# Reading the interface between a minibinder and a PIN family toxin

A leucine sits in a loop of the target, where side chains from two helices of the starting binder close around it. It marks one end of a site that continues across a helical surface of mixed nonpolar and acidic residues. The target is the PIN family toxin component of a bacterial toxin-antitoxin system, and the binder is a 64-residue minibinder. All structures and outcomes here come from computational prediction rather than measurement, so real binding may differ.

Target sequence: MPRSAVVDTSVLVSAFLFPNSVPGRVLALADQGVYALHFSPIILEEFSRSLRNPRLIKTYPYTEESVNQWLDDLHKIGSLFLKPLAELDPVCRDPDDDHVIAAALAVEADTIVTGDKDLLVLAQYQQIRILTARDFLDEIE

Starting binder sequence: MSEEELKYTIEIARKSDFPEKDKEEIIEFFRLYAAGKIKKDYKGTEYAFRLQIWLDKAAREANQ

Here is the predicted structure of the unmutated complex.
């Protein structure tokens, strides 16, 4: 059975801005079918909102149209799901990150791939491992 | 988007407490997307997000 993962907003933003980065490579392996990639609607809304940040727009050469095209392409390599997400007792130091864990539980992913230190410090939640993009890449490559 | 995923998405939209105009817009979007006539973009992301928030609220209320 292939590995399955939820990636968080940090990984998506890095992959979008830096396609040749380790996060970009992780998404490329999903495109190749190496593992099953999942997104919640909450993660994608966070991604979309992050890229409307004026500081990023000023710094990087992307447009609303390029983000829209990338979002459409993203749905070709991974799966967006619509399922009830459990309200967890506060798990993360930043409770705004708990939805990522809830998403992984909902789809029964074996891994969360993240650059967020508040998620990484947990290392694991139930059967779900929490890995950097580098560590995940080293396991599936 | 599979036919089953579309039917479920429409069911959620119809059960929601959104204004009827909003339900119609969301349903039309996903029908067009499933038919390959439009892209899944910012608008689609926003619609999916609104459905998710409502779905989570409804699930919490059912589990009181």
């Amino acid at each position: 059975m292939p590995r399955s993962a939820v990636v968080d907003t940090s990984v998506l933003v890095s992959a979008f801005l830096f396609p040749n980065s380790v996060p970009g490579r992780v998404l490329a392996l999903a495109d190749q079918g190496v593992y099953a990639l999942h997104f919640s609607p909450i993660i994608l809304e966070e991604f979309s909102r992050s890229l409307r940040n004026p500081r990023l727009i000023k710094t990087y050469p992307y447009t609303e149209e390029s983000v829209n095209q990338w979002l459409d392409d993203l749905h070709k390599i991974g799966s967006l799901f619509l399922k009830p997400l459990a309200e967890l007792d506060p798990v993360c130091r930043d409770p705004d990150d708990d939805h990522v864990i809830a998403a992984a539980l909902a789809v029964e992913a074996d891994t969360i791939v993240t650059g967020d230190k508040d998620l990484l410090v947990l290392a694991q939640y139930q059967q779900i491992r929490i890995l950097t993009a580098r560590d995940f890449l080293d396991e599936i490559e | 988007m599979s036919e089953e995923e579309l039917k479920y998405t429409i069911e959620i939209a119809r059960k929601s407490d959104f204004p009827e105009k909003d339900k119609e817009e969301i349903i039309e979007f996903f029908r067009l997307y499933a038919a390959g006539k439009i892209k899944k973009d910012y608008k689609g992301t926003e619609y999916a997000f609104r459905l998710q928030i409502w779905l989570d609220k409804a699930a919490r209320e059912a589990n009181q």

The binder's third helix supplies most of the starting interface. Its Tyr42, Thr45, Ala48 and Phe49 lie along the target's helices, while its Leu51, Gln52, Leu55 and Asp56 meet the loop carrying that leucine, target Leu82. Binder residues 39 to 41 form a loop beside target Asn68, Asp72 and His75.

Every mutation is in the binder. Each mutant is built on, and compared with, the parent sequence, meaning the best design so far.

## 1. Ile12Met + Asp56Tyr

Ile12Met + Asp56Tyr is expected to be a much weaker binder. In the parent, Ile12 rests against target Leu82, and Asp56 hydrogen bonds to the backbone of target Leu85. A bulky tyrosine probably cannot reproduce that bond, but the mutant has no reliable placement in which to check. The parent stays.

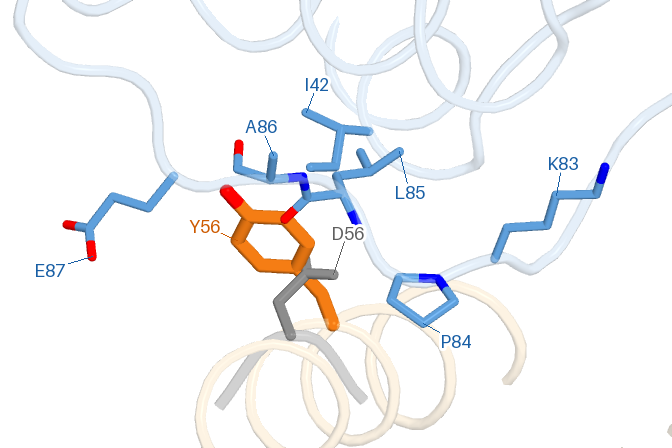
Asp56Tyr is overlaid on the parent's pose near target Pro84, Leu85 and Glu87, with the old side chain gray, the new one orange and target residues blue. Throughout, dashed lines are the polar contacts of just the one model drawn; the description keeps to bonds found in a majority of the models.

## 2. Tyr8Trp + Lys40Gln + Gln52Trp

Tyr8Trp + Lys40Gln + Gln52Trp is computed to be strongly unfavorable and is dropped. Binder Gln52 normally fits among target Pro41, Ile42, Leu82 and Leu85 and hydrogen bonds to the backbone of target Lys83. Tryptophan may be too large there, although the mutant's pose is uncertain and the other mutations also alter interface residues.

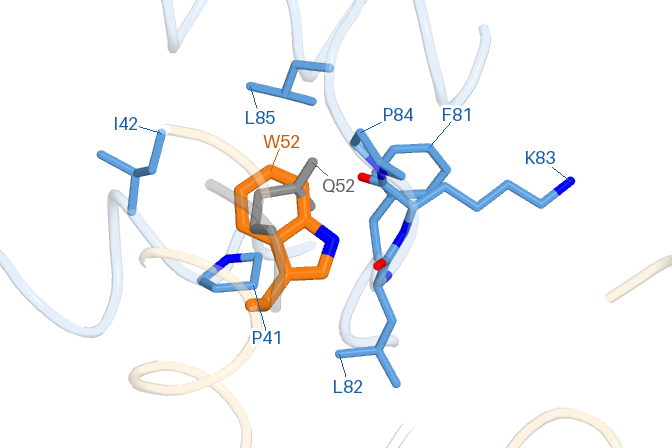
Gln52Trp is shown among target Pro41, Ile42, Leu82, Lys83 and Leu85.

## 3. Glu46Lys + Leu55Val

With Glu46Lys + Leu55Val, a far weaker binder is expected, and the parent stands. Binder Leu55 spans target Leu82, Lys83 and Pro84, whereas Glu46 only grazes target Glu45. No dependable complex emerges for the mutant, but valine's shorter reach and poorer helix propensity are plausible costs.

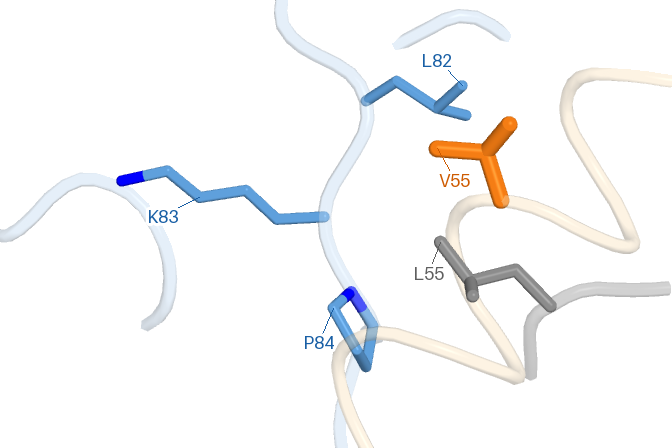
Leu55Val is overlaid on the parent's pose beside target Leu82, Lys83 and Pro84.

## 4. Lys37Glu + Thr45Val + Phe49Tyr

Lys37Glu + Thr45Val + Phe49Tyr is computed to be favorable and becomes the parent sequence. Binder Val45 keeps threonine's contacts with target Leu44 and Glu45 and adds target Leu71. Swapping a hydroxyl for a methyl preserves shape while plausibly suiting those leucines better. Binder Tyr49 lies against target Ile42 and Glu45 as phenylalanine did, and position 37 makes no lasting contact either way. Valine offers the most visible explanation, but its effect is not isolated.

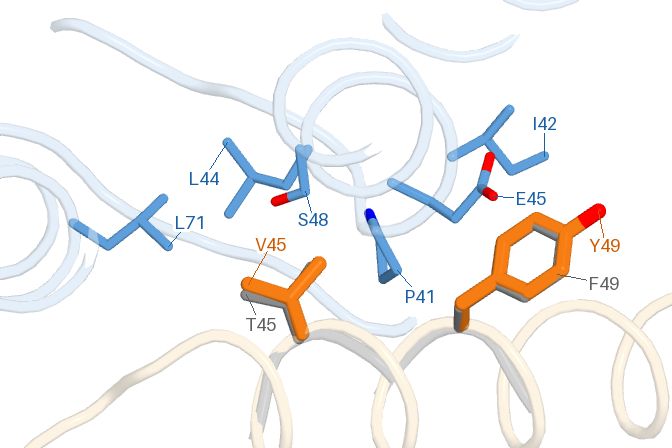
Thr45Val and Phe49Tyr appear with target Ile42, Leu44, Glu45 and Leu71.

## 5. Lys40Ser + Tyr49Met

A much weaker binder is expected from Lys40Ser + Tyr49Met, so neither is kept. Binder Ser40 retains a backbone hydrogen bond to target Asp72 but loses lysine's backbone-to-backbone bond there, along with its hold on target His75. Binder Met49 keeps the ring's neighbors and adds target Pro41. Elsewhere, Gln52 and Asp56 lose some packing, while Arg60 gains a salt bridge to target Glu87. The gains may not repay the loss of the ring or the histidine contact.

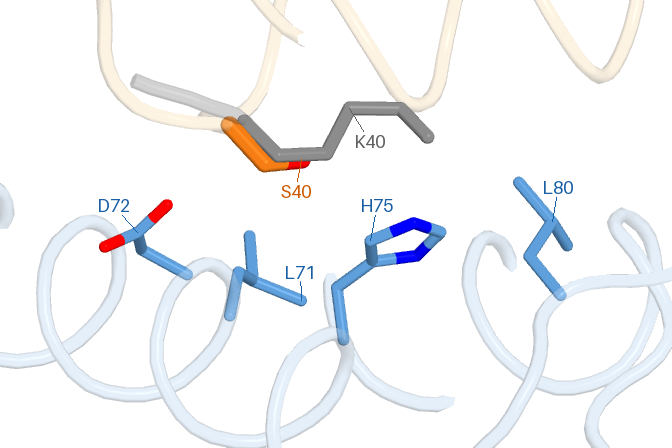
Lys40Ser is shown near target Asp72 and His75.

## 6. Lys40Ala + Tyr42Leu

Lys40Ala + Tyr42Leu is expected to be a stronger binder, and both mutations are carried forward. Binder Leu42 gives up tyrosine's contacts with target Ser48 and Arg52, keeps target Glu64, Val67 and Asn68, and gains target Leu71. It thus joins Val45 on the same leucine, which may make a better nonpolar patch. Binder Ala40 loses some of lysine's hydrogen bonding but still touches target His75 and bonds through its backbone to target Asp72. Either mutation could supply the benefit.

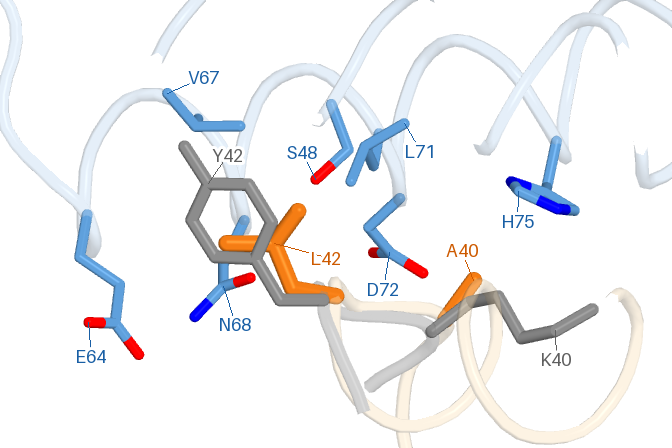
Tyr42Leu and Lys40Ala are drawn with target Val67, Asn68, Leu71, Asp72 and His75.

## 7. Ala40Lys + Tyr49Leu + Leu51Trp

The combination Ala40Lys + Tyr49Leu + Leu51Trp is computed to be highly unfavorable and is discarded. It cannot be placed on the target with confidence. Earlier parents accommodate Lys40, so suspicion falls on removing the ring from target Ile42 and Glu45, or on pressing a large tryptophan against target Leu82.

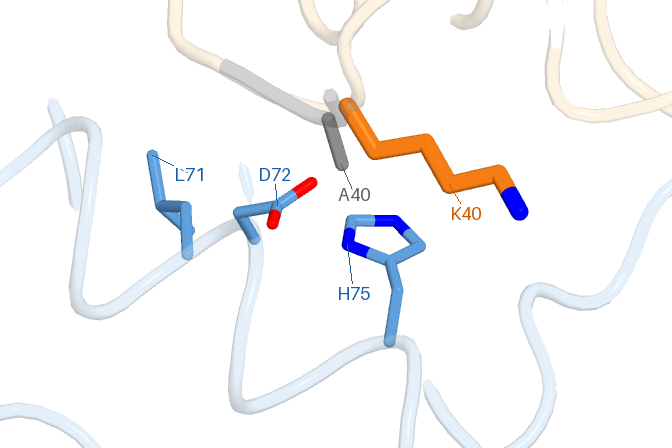
Ala40Lys is shown beside target Leu71, Asp72 and His75.

## 8. Tyr33Lys + Ala40Leu + Leu42Asp

Tyr33Lys + Ala40Leu + Leu42Asp is expected to be a weaker binder, leaving the parent in place. Binder Asp42 gains a hydrogen bond to target Ser48, but sheds leucine's packing and brings negative charge close to target Glu64. Those costs probably outweigh the new links from Lys33, a salt bridge to target Asp72 and a hydrogen bond to target His75. Binder Leu40 keeps alanine's contacts.

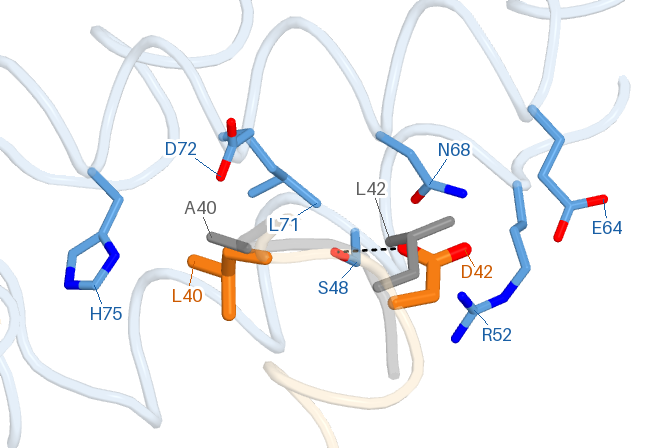
Leu42Asp and Ala40Leu appear with target Ser48, Glu64, Asp72 and His75.

## 9. Val45Glu + Gln52Tyr + Leu55Trp

Val45Glu + Gln52Tyr + Leu55Trp is computed to be very unfavorable and is not retained. Without a trustworthy pose, only the parent's contacts offer clues. Glutamate would put a charge beside target Leu44, Leu71 and the acidic Glu45, while both new rings could crowd the target loop around Leu82.

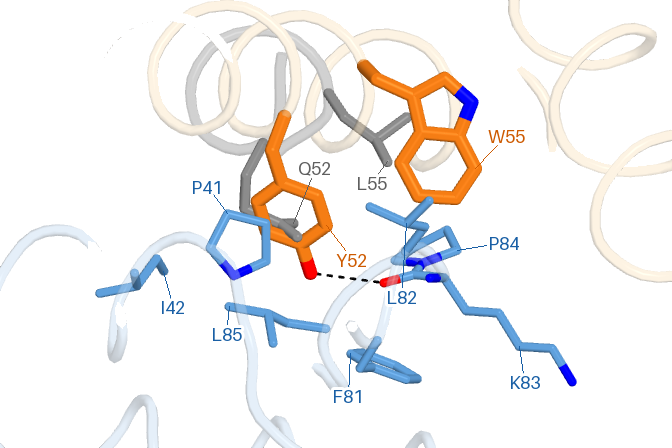
Gln52Tyr and Leu55Trp are shown with target Pro41, Ile42 and the loop from Phe81 to Leu85.

## 10. Leu42Ser + Ala48Met + Leu55Tyr

For Leu42Ser + Ala48Met + Leu55Tyr, the expectation is a far weaker binder, so the parent remains. The mutant's position is unresolved. Serine would probably forfeit packing with target Val67 and Leu71, methionine may not fit where alanine meets target Pro41, and tyrosine adds bulk against the target loop.

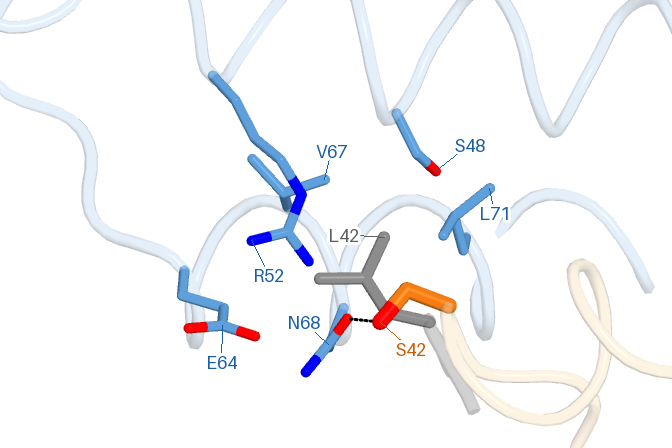
Leu42Ser is drawn near target Glu64, Val67, Asn68 and Leu71.

## 11. Lys7Arg + Ile12Val + Asp56Asn

Lys7Arg + Ile12Val + Asp56Asn is computed to be roughly neutral and does not replace the parent. Binder Val12 still reaches target Leu82, which Tyr8 now also contacts, and position 7 stays off the interface. Binder Asn56 preserves both the packing with target Leu85 and the hydrogen bond to its backbone, suggesting that this position needs no negative charge.

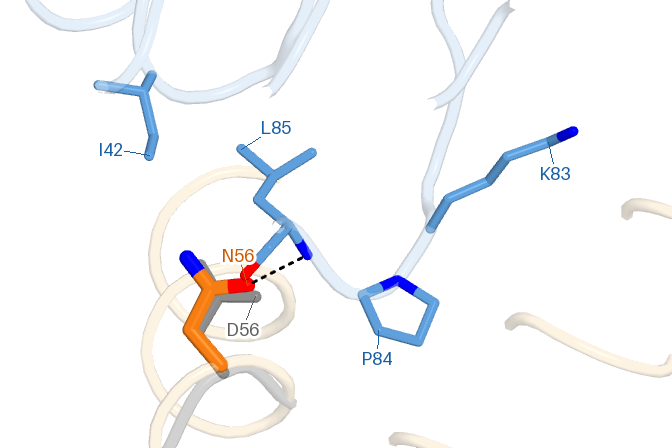
Asp56Asn is shown beside target Pro84 and Leu85.

## 12. Tyr8Gly + Leu51Gly

Tyr8Gly + Leu51Gly is expected to give a much weaker binder and is set aside. Binder Gly51 hardly reaches target Leu82, and position 8 loses its faint contact with that loop. Binder Phe29, Phe30 and Tyr33 meet the leucine instead, while Lys39 and Ala40 lose interactions with target Asp72. This suggests a shifted binder, and glycines may also destabilize both mutated helices.

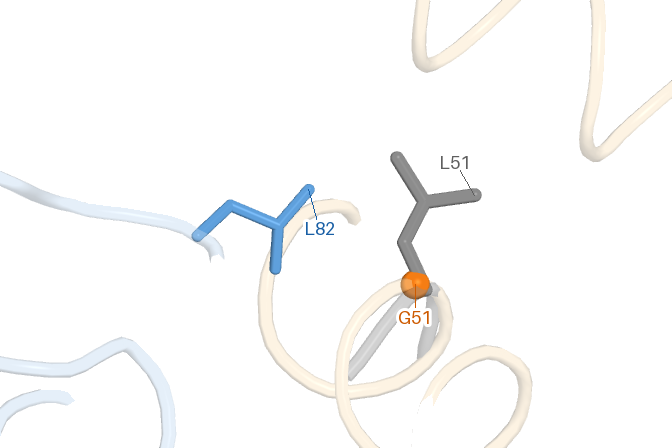
Leu51Gly appears next to target Leu82.

## 13. Leu42Ala + Leu51Tyr + Leu55Pro

Together, Leu42Ala + Leu51Tyr + Leu55Pro are computed to be strongly unfavorable, and none is kept. Leucines at both ends of the interface are replaced, and no credible complex results. Alanine is probably too short for target Val67 and Leu71, tyrosine may fit poorly at target Leu82, and proline lacks the backbone amide hydrogen that a helix relies on.

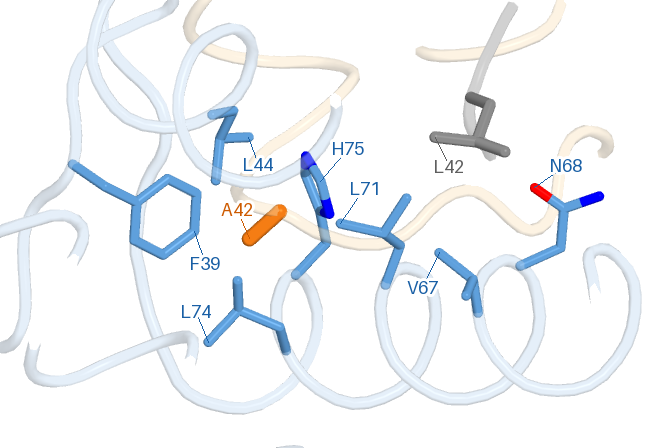
Leu42Ala is overlaid on the parent's pose near target Val67, Asn68 and Leu71.

## 14. Ile12Lys + Leu42Ile + Gln52Ser

Ile12Lys + Leu42Ile + Gln52Ser is expected to be a far weaker binder and is dropped. Binder Ser52 reaches only target Pro41, losing glutamine's other packing and its bond to the backbone of target Lys83. Binder Lys12 leaves target Leu82, and Leu55 slips off target Lys83 and Pro84. This loosened grip on the loop seems a likelier cause than the smaller change at binder position 42, where isoleucine lets go of target Leu71.

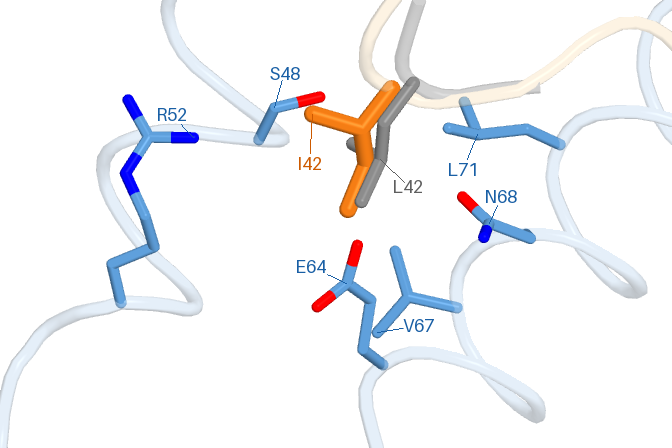
Leu42Ile is shown with target Glu64, Val67, Asn68 and Leu71.

## 15. Asp41Glu + Tyr49Lys

The pair Asp41Glu + Tyr49Lys is computed to be very unfavorable, so the parent is unchanged. Binder Lys49 forms a salt bridge with target Glu45, but loses target Ile42 and sits near the like charge of target Arg49. The ion pair appears a poor trade for the ring's packing. Binder Glu41 still touches target Asn68, although Leu42 loses its packing there.

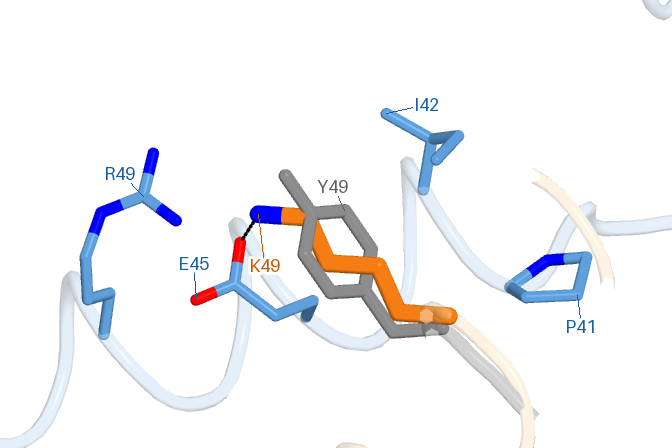
Tyr49Lys is drawn with target Ile42, Glu45 and Arg49.

## 16. Tyr8Ser + Ala40Leu + Asp56Glu

From Tyr8Ser + Ala40Leu + Asp56Glu, a much weaker binder is expected, and the parent stays. The contacts explain little: Glu56 keeps its bond to target Leu85, Leu40 adds target Leu80, and Ser8 loses only a glancing touch on target Leu82 and Pro84. Binder Tyr8 might support the fold, but this mutant does not isolate that effect.

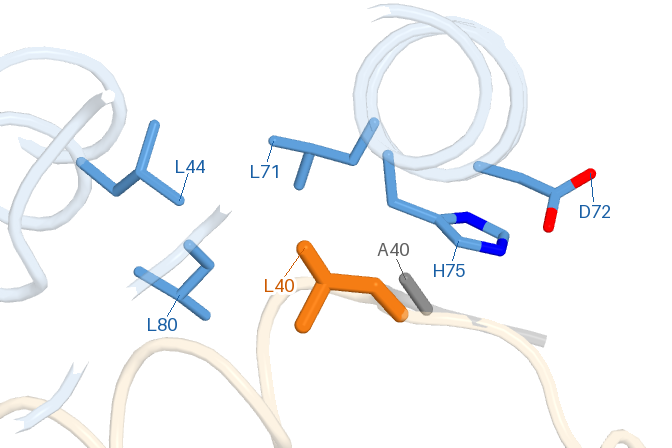
Ala40Leu appears among target Asp72, His75 and Leu80.

## 17. Tyr8Phe + Leu51Tyr

Tyr8Phe + Leu51Tyr is computed to be highly unfavorable and is discarded. Neither new ring makes a lasting target contact. Binder Gln52 and Leu55 also lose target Leu82, and Gln52 loses target Leu85, although binder Phe30 comes into contact with target Leu82. Since the change at position 8 removes only a hydroxyl, Tyr51 disturbing its neighbors is the more plausible reading.

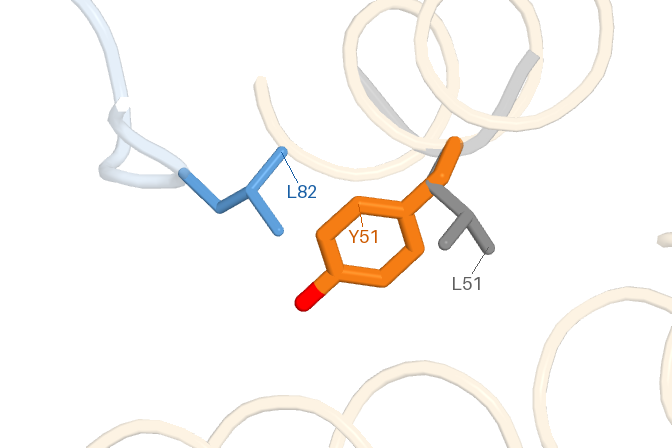
Leu51Tyr is shown next to target Leu82.

## 18. Glu11Asp + Leu42Ile + Tyr49Phe

Glu11Asp + Leu42Ile + Tyr49Phe is expected to bind about as well as the parent, which is retained. Binder Phe49 keeps target Ile42 and Glu45, suggesting that the ring matters more than its hydroxyl. The new isoleucine holds target Val67 and Asn68 but not Glu64 or Leu71, so those contacts seem dispensable here. Binder position 11 remains outside the interface.

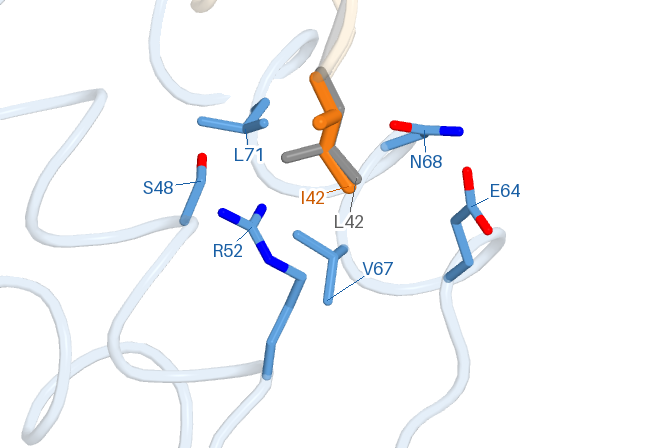
Leu42Ile appears beside target Val67, Asn68 and Leu71.

## The final design

The best design overall is mutant 6, which carries Lys37Glu + Lys40Ala + Tyr42Leu + Thr45Val + Phe49Tyr. It is expected to be a much stronger binder than the starting design, and its interface is predicted with confidence.

Final binder sequence: MSEEELKYTIEIARKSDFPEKDKEEIIEFFRLYAAGEIKADLKGVEYAYRLQIWLDKAAREANQ

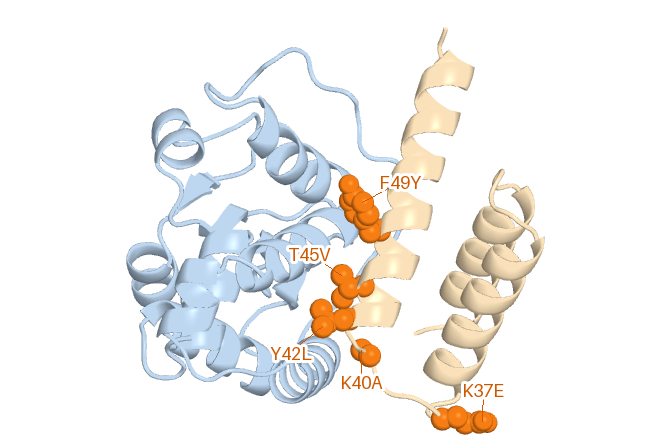
The final complex shows the target in pale blue and the binder in pale orange, with side chains that differ from the start as orange spheres.

## What this target wants from a binder

Along the target's helices, the predictions favor medium-sized nonpolar side chains: leucine or isoleucine at binder position 42 against target Val67 and Asn68, and valine at 45 against target Leu44 and Leu71. They also favor phenylalanine or tyrosine at binder position 49, over target Ile42 and Glu45. Alanine suffices at binder position 40, where the backbone bonds to target Asp72.

At the target loop, the predictions favor surrounding its Leu82 with binder Leu51, Leu55 and an isoleucine or valine at position 12. The loop's backbone takes hydrogen bonds with binder Gln52 and an aspartate or asparagine at 56.

Because the mutations come in groups, these preferences are inferences. With that caution, the predictions argue against large rings at binder positions 51, 52, 55 and 56, against shortening Leu51 or Gln52, and against glycine or proline within the third helix. They also disfavor charges at binder positions 42, 45 and 49, even where a new hydrogen bond or salt bridge forms in place of nonpolar packing.